# Reading the interface between a minibinder and a transferase

The target is a transferase, or possibly one domain of it: MITEPDWNGRSSNPNGIVNIGENTKIRELVIINKPTEHETYIGNNCYLMNRCFVGHDCRIGNNVQLNPGCSVAGFVTINDYSCIGMNASIHQHSKIGKCCLIGAGSFFKGETPSGITWGGVPAKPIKVNNIGIERSDLSNNEKELIIHNAKLFIDRFKTSSNI

The starting binder has 93 residues: GEESRQRLIAQAENLINHYQDSMERGQDLFSPKEAEYYDQAAYYFERGDVANTGYYLARAFEEIDQEEYDDYAERFGFDFDNKQEFVDWLKSQ

Co-folded model of the target and the binder:
């Protein structure tokens, strides 16, 4: 169901659009908010499972899976091949890279590079998302770059958070 | 108990829907054996047969390795330590 946003008392932009790509499957009781600015965008070959919510002005890429009951707040970017786990919550303005997995029941806020599995409340990086990267249709060179950068990110997180 | 069976029913719905929707979108994510077991699980699920639903989901999960199980557990919120514990739980209902 495409509905009006009700965040901070703002209404939808009458000239804004909800754009949903080809082959995207939307299950029962999904709610997608109209934009407050220009566009709420969902790309191709996505899978929006039962009761998930997509907030106003989101940009969801291609081949993204939103699992049952997950909530994506307004102005969130989720890039290609990422998966939002069951009942996970994504804070407004968050930016999620390609091939990420936000674990079930997690609360994610902020930005993450590609290829990271996150979990917890608040979410923290857990590991390289090997399955998600391998199952993507990205080139082998891009997959290797994502894995390399994901390992570096996790190493830096461990170093900077050991206080 | 009844809480355990209700958990199975809820997870079965999510897993069977994920499988069926993947097949409808033409995704090649399931081996022939996995697909056979999911089709059987779906058949019994629609008829309220919890025991056979659990059994055939267990057979499907026996076809994947621990890394694939971990991905499912993160996606769908399984709280079992490993694949074998999940499989045993599915068969016990």

The site is mostly loops, and the binder meets it with two helices. Helix 1 faces the target's Lys25, Arg27 and Tyr47. Helix 4 runs from the target's Ile131 and Arg135, past Leu101, to Gln65, Asn67 and Met49.

All structures and shifts in binding here are computed, and none has been checked by measurement. Every change is in the binder, and each mutant is compared with its parent, the best design so far.

## The contacts of helices 1 and 4

Does Asp71Met/Arg75Ala weaken or strengthen association with the target? It is predicted to weaken it greatly, leaving no reliable bound structure. In the parent, Asp71 rests against the target's Ile131, while Arg75 hydrogen-bonds to Gln65, touches Cys83 and uses its backbone to bond with Asn67 and Met86. Alanine keeps a backbone but lacks arginine's reach, a possible reason for the loss.

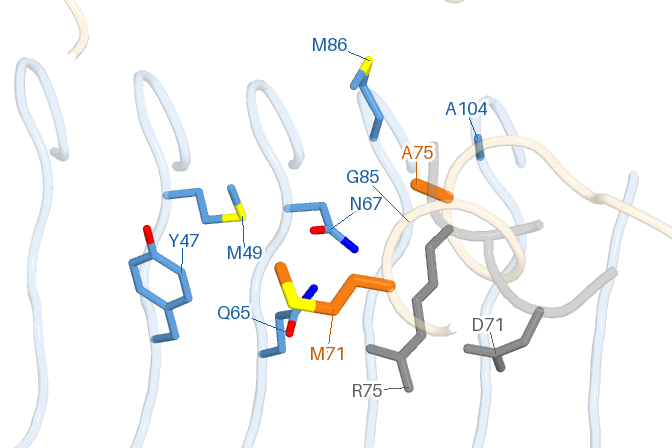
Arg75Ala and Asp71Met near the target's Gln65, Asn67 and Met86, with old side chains gray, new ones orange and target residues blue. Each close-up shows one of several predicted models, with close polar atoms joined by dashes; some don't hold up in repeat predictions, and the text doesn't count them.

Does Asp21Val/Gly77Glu improve binding? No, predicted binding is far worse, and the binder's placement becomes uncertain. Asp21 forms salt bridges with the target's Lys25 and Arg27 and a hydrogen bond with Tyr47, none of which valine's side chain can make. Gly77, in a loop, only grazes the target's Ala104, but replacing it could also restrict the backbone.

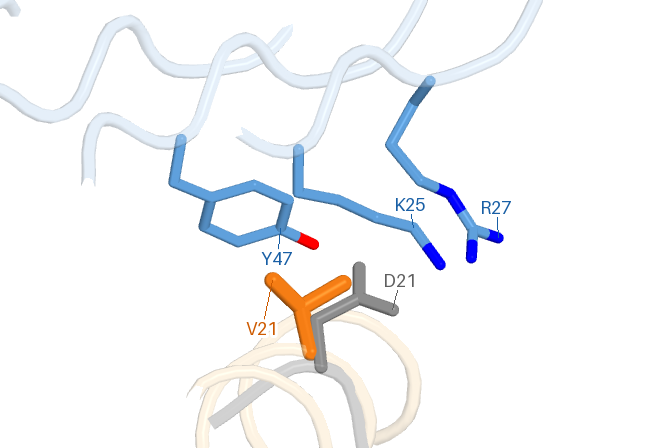
Asp21Val, overlaid on the parent's pose, with the target's Lys25, Arg27 and Tyr47.

Does Arg25Met/Asp71Glu/Arg75Met compromise binding relative to the parent? Yes, severely in the prediction, which finds no dependable complex. The binder's Arg25 originally lies against the target's Tyr47. Methionine offers much of arginine's length without its charge or hydrogen-bond donors, so length alone may not suffice at 25 or 75.

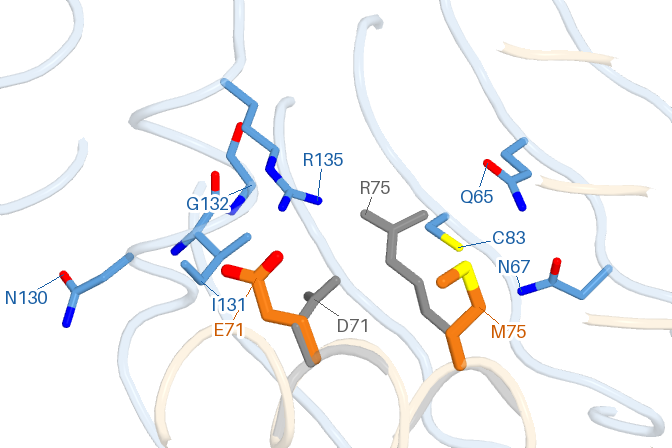
Arg75Met and Asp71Glu, overlaid on the parent's pose, with the target's Gln65, Asn67 and Ile131.

Does Glu67Leu/Arg75Tyr/Phe76Leu hurt binding? Yes, the computed loss is large, with no trustworthy pose. The parent's Glu67 touches the target's Ile131, and its Phe76 touches Met49. Leucine could in principle suit either greasy partner, but it comes here with a rigid ring in place of Arg75, and the effects cannot be separated.

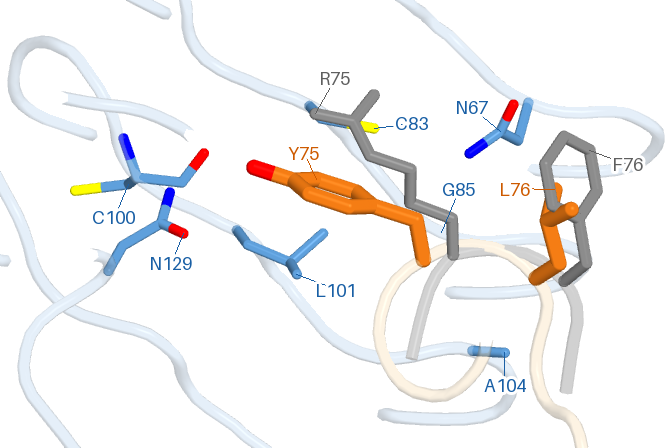
Arg75Tyr and Phe76Leu, overlaid on the parent's pose, with the target's Asn67, Cys83 and Leu101.

What is the likely effect of Asp21Met/Arg25Tyr/Glu67Val? A large predicted loss, with no settled binding position. Both parent residues at 21 and 25 lean on the target's Tyr47. Methionine and tyrosine could cover a ring too, but neither replaces the negative charge facing the target's Lys25 and Arg27.

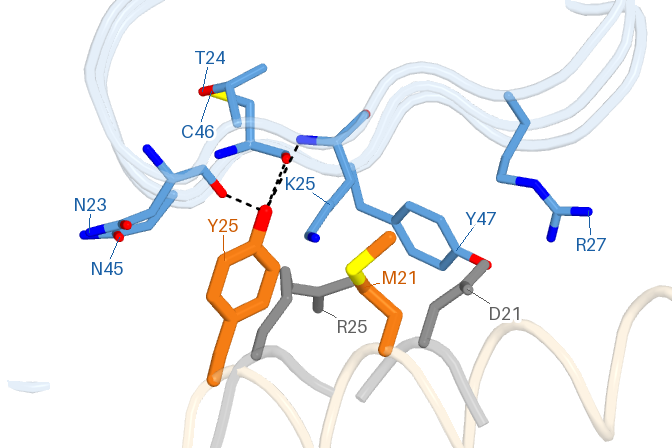
Asp21Met and Arg25Tyr with the target's Lys25, Arg27 and Tyr47.

## Around the target's Leu101 and Met49

Does Asp28Asn/Glu74Leu weaken or strengthen the association? It is predicted to strengthen it. Like the glutamate before it, Leu74 sits against the target's Leu101 and bonds backbone to backbone with Ala104. A hydrocarbon probably suits that neighbor better than a carboxylate does. The binder's Phe76 also gains contact with the target's Asn67. Position 28 has no lasting contact either way, though it could contribute indirectly. This mutant becomes the parent.

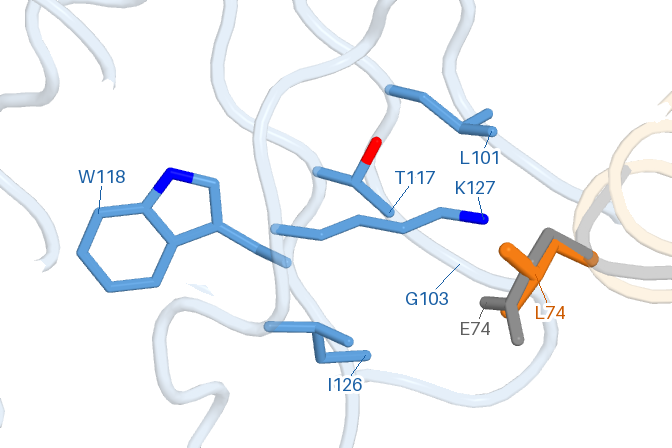
Glu74Leu with the target's Leu101, Gly103 and Thr117.

Does Asp21Tyr/Asp71Met/Arg75Phe improve binding? No, computed binding is much worse, and no convincing complex forms. Tyrosine gives up Asp21's salt bridges, while phenylalanine puts a broad ring where Arg75 touches the target's Cys83. Arg75 shows no bond to the target's Gln65 in this parent, so that bond alone is unlikely to explain its role.

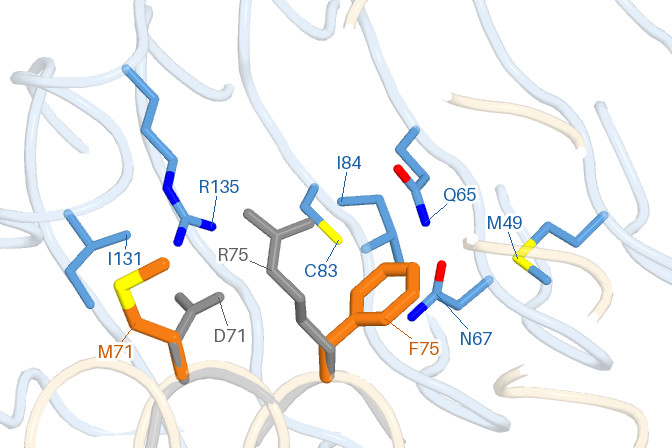
Arg75Phe and Asp71Met, overlaid on the parent's pose, with the target's Asn67, Cys83 and Ile131.

Does Asp70Arg/Phe76Leu compromise binding? Yes, heavily in the model, which cannot place the binder reliably. Asp70 just brushes the target's Lys127, so arginine would bring like charges together. Leucine also offers less surface than Phe76 presents to the target's Met49 and Asn67. Either change could be responsible.

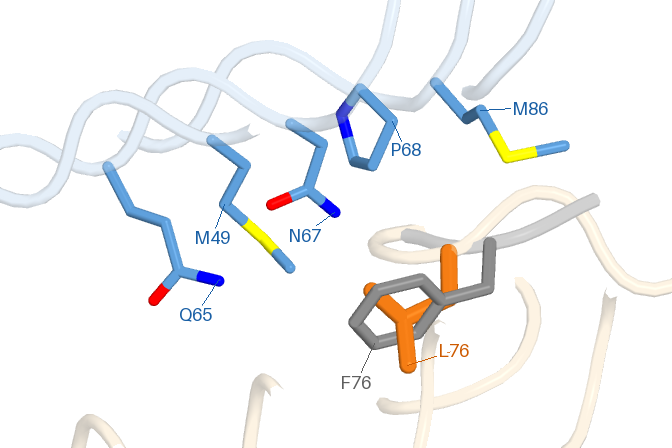
Phe76Leu, overlaid on the parent's pose, with the target's Met49 and Asn67.

Does Arg75Gly/Phe76Val hurt binding? Yes, predicted binding falls sharply and the pose is unresolved. Two large side chains that meet the target's Cys83, Met49 and Asn67 are removed or shortened. Glycine and valine are also poor helix formers, which may unsettle the backbone that bonds to the target's Asn67 and Met86.

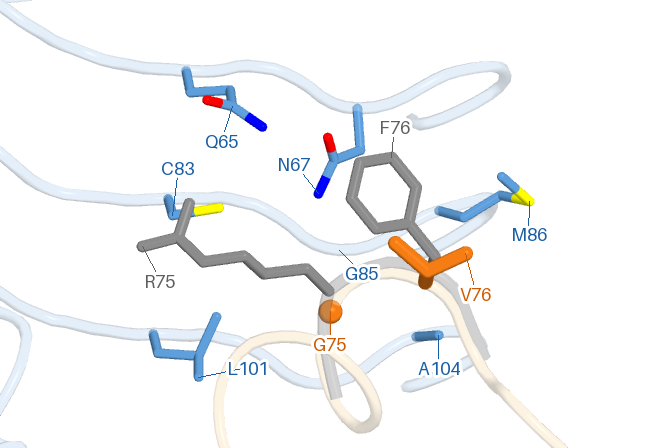
Arg75Gly and Phe76Val with the target's Asn67, Cys83 and Met86.

What is the likely effect of Asn14Arg/Leu74Phe/Phe76Gly? A large predicted loss, although a bound structure remains. Phe74 spreads beyond the target's Leu101 to Gly103, Thr117, Trp118, Gly119 and Ile126, and Arg14 settles against Met86. Gly76, however, loses the ring's contacts with the target's Met49 and Asn67.

Elsewhere, the binder's Asp71 gains a salt bridge with the target's Arg135, but Arg75 moves near that same positive charge. Backbone hydrogen bonds from the binder's Asn17 and Arg75 disappear, as does Leu29's contact with the target's Arg135. The added packing apparently cannot make up for the rearrangement.

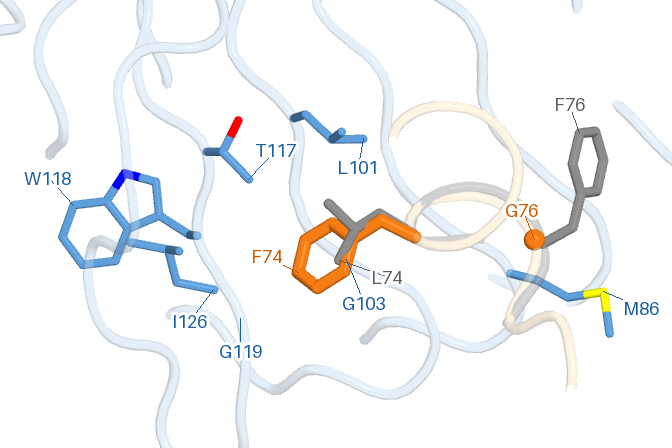
Leu74Phe and Phe76Gly with the target's Met86, Leu101, Trp118 and Ile126.

Does Asp21Lys/Glu67Phe/Arg75Leu weaken or strengthen the association? It is expected to weaken it drastically, with no credible pose. Lysine reverses the charge facing the target's Lys25 and Arg27, so repulsion is a likely contributor. The two other changes make helix 4 greasier near the target's Ile131 and Cys83, with unknown individual effects.

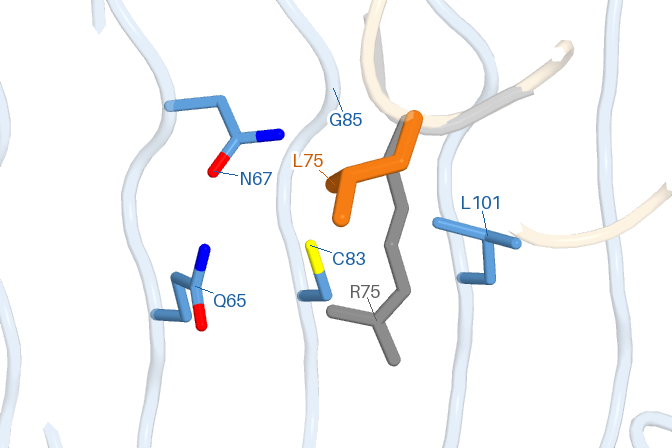
Arg75Leu, overlaid on the parent's pose, with the target's Gln65, Asn67 and Cys83.

Does Glu24Leu/Glu67Val/Arg75His improve binding? No, predicted binding is far poorer, and the complex is ill-defined. Leucine cannot keep Glu24's salt bridge with the target's Lys25. Histidine is polar but shorter than arginine and usually uncharged, so it may be a poor substitute at 75.

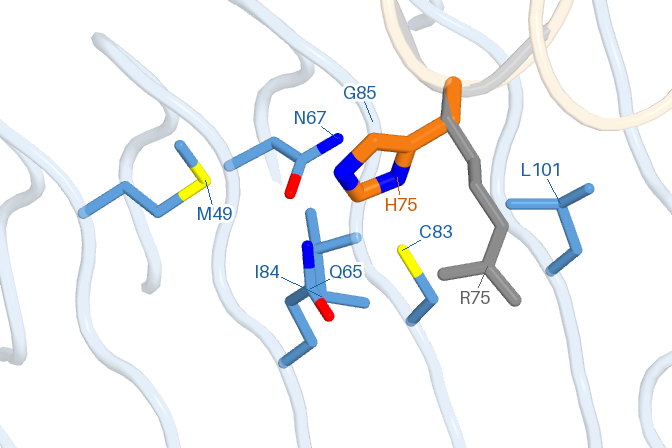
Arg75His, overlaid on the parent's pose, with the target's Gln65, Asn67 and Cys83.

## Around the target's Tyr47 and Lys127

Does His18Trp/Phe78Leu/Phe86Tyr compromise binding? No, it is a predicted improvement. Trp18 keeps histidine's hydrogen bond to the target's Gln65 and adds packing against Tyr47, plausibly because its larger ring system still carries a donor. The binder's positions 78 and 86 make no regular target contact before or after, though their influence cannot be excluded. The binder's Leu29 slips off the target's Arg135. All three changes carry forward.

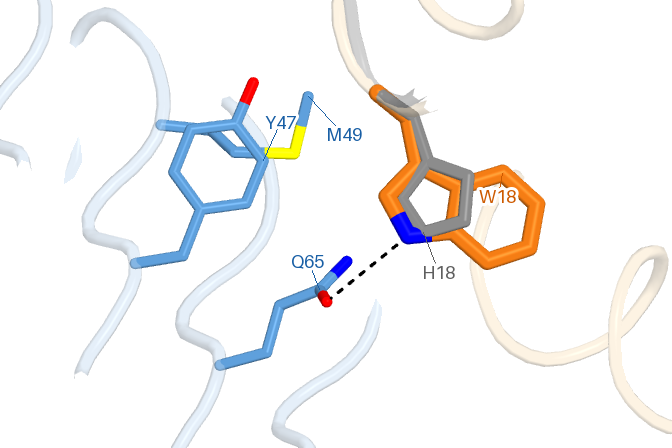
His18Trp with the target's Tyr47, Met49 and Gln65.

Does Ile64Leu/Asp70Glu/Val87Ala hurt binding? No, it is predicted to help. Glutamate is one carbon longer than aspartate, and a glancing contact with the target's Lys127 becomes a salt bridge. The binder's Glu67 also gains a hydrogen bond to the target's Asn130. These bonds may explain the gain, although positions 64 and 87, which never hold a target contact, could act through the fold. This mutant is the new parent.

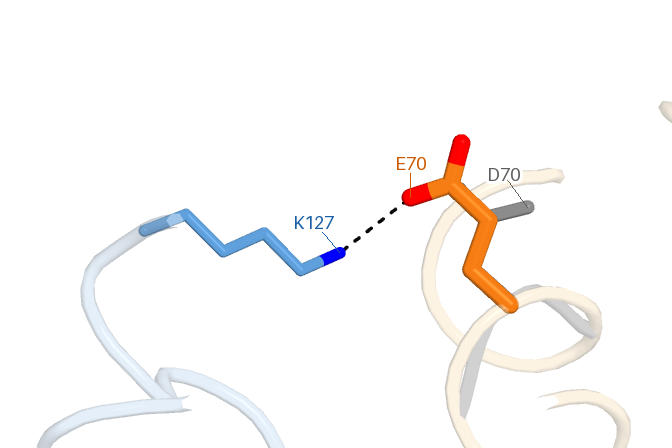
Asp70Glu with the target's Lys127.

## The loop after helix 1 and the face of helix 4

What is the likely effect of Arg25Ser/Gln27Thr/Glu67Ser? A large drop in predicted binding. The parent's Arg25 lies against the target's Lys25 and Tyr47 and hydrogen-bonds to the backbone of Asn45, and serine keeps none of this. Thr27 loses glutamine's faint contacts with the target's Asn45 and Asn63. Ser67 still touches the target's Ile131 but no longer bonds to Asn130. These shorter side chains seem unable to span the gap.

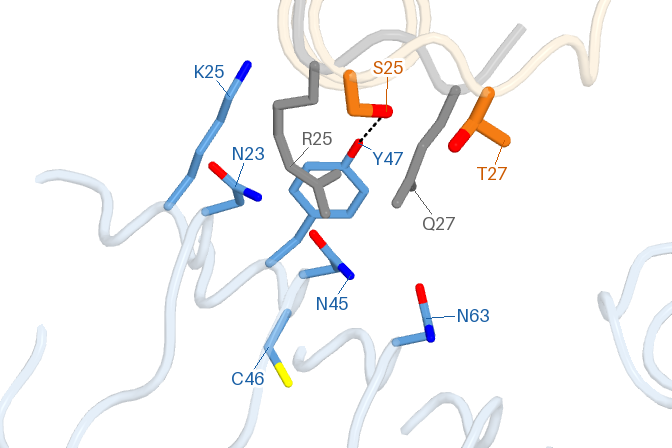
Arg25Ser and Gln27Thr with the target's Lys25, Asn45, Tyr47 and Asn63.

Does Leu74Ala/Arg75Ile weaken or strengthen the association? It weakens it in the prediction, but the binder keeps a defined pose, so arginine at 75 is not strictly required for one. Ala74 retains the target's Leu101 and Ala104 while losing Gly103. Ile75 keeps the target's Cys83 and Met86 and adds Leu101, but drops the bonds to Gln65 and Asn67.

The binder's Trp18 also loses its bond to the target's Gln65. The binder's Phe76 moves from the target's Met49 to Met86, which the binder's Asn14 now touches too. The new packing seems a poor exchange for the hydrogen bonds.

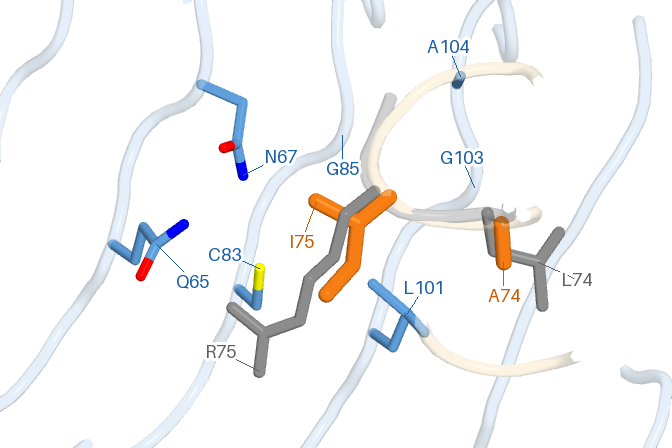
Arg75Ile and Leu74Ala with the target's Gln65, Asn67, Leu101 and Gly103.

Does Gln27Ser/Leu29Glu improve binding? No, predicted binding is worse, even though Glu29 forms a salt bridge with the target's Arg135, which leucine hardly reached. Ser27 loses the light contacts with the target's Asn45 and Asn63, and Trp18's bond to the target's Gln65 disappears. A salt bridge from a loop may be worth little, but the contacts do not settle the cause.

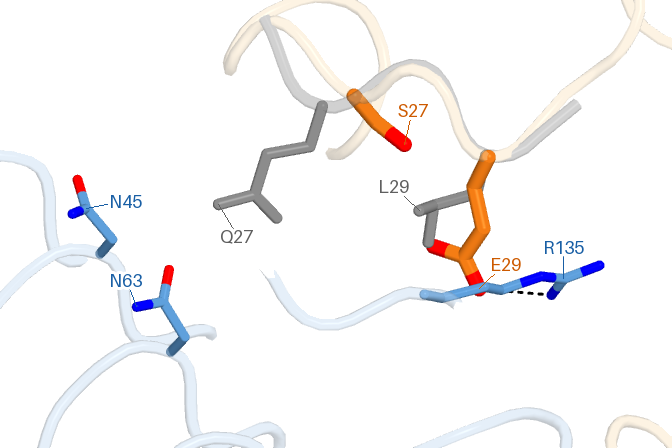
Leu29Glu and Gln27Ser with the target's Asn45, Asn63 and Arg135.

Does Asp21Asn/Glu68His/Leu74Arg compromise binding? Yes, the computed loss is severe, with no reliable pose. Asparagine preserves Asp21's shape but not its charge, and histidine removes the acid paired with the target's Arg135. Arginine would put a positive charge beside the target's Leu101. Any of these could contribute.

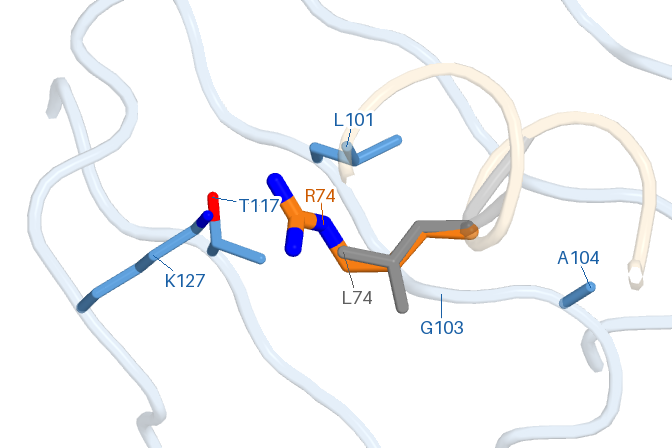
Leu74Arg, overlaid on the parent's pose, with the target's Leu101, Gly103 and Lys127.

## The whole interface

The best design combines Asp28Asn/Glu74Leu, His18Trp/Phe78Leu/Phe86Tyr and Ile64Leu/Asp70Glu/Val87Ala. It is predicted to bind far better than the starting binder, with a confidently modelled interface.

Its sequence is: GEESRQRLIAQAENLINWYQDSMERGQNLFSPKEAEYYDQAAYYFERGDVANTGYYLARAFEELDQEEYEDYALRFGLDFDNKQEYADWLKSQ

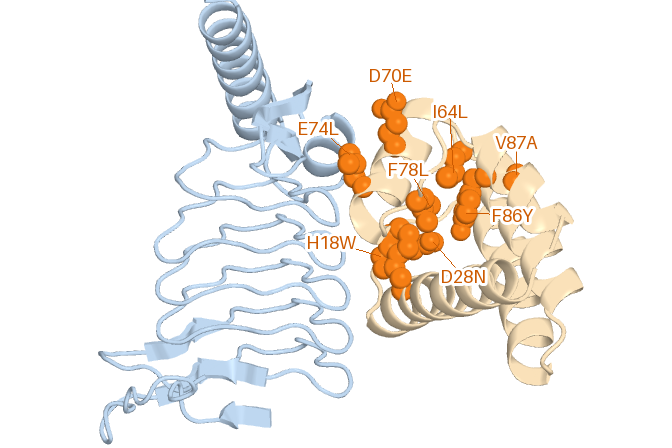
The final complex, with the target pale blue, the binder pale orange and side chains that differ from the start as orange spheres.

Because every mutant carries several changes, the preferences at single positions are inferences. On helix 1, the predictions favor acids at 21 and 24 facing the target's basic patch of Lys25 and Arg27. They also favor tryptophan at 18 and a long arginine at 25, both of which cover the target's Tyr47 while making a hydrogen bond.

On helix 4, they favor glutamates at 67, 68 and 70 to reach the target's Asn130, Arg135 and Lys127, with Asp71 retained beside Ile131. The helix ends with a medium-sized hydrophobic residue, Leu74, on the target's Leu101, then Arg75 near Gln65 and Asn67, and the aromatic Phe76 on Met49. The backbone at 74 and 75 makes hydrogen bonds of its own, so its shape probably matters too.

The predictions argue against removing the charge at 21, placing positive charges opposite the target's basic residues, replacing Arg75, or shrinking the side chains at 25 and 76. They also give little support to adding packing or a salt bridge at the expense of hydrogen bonds already in place.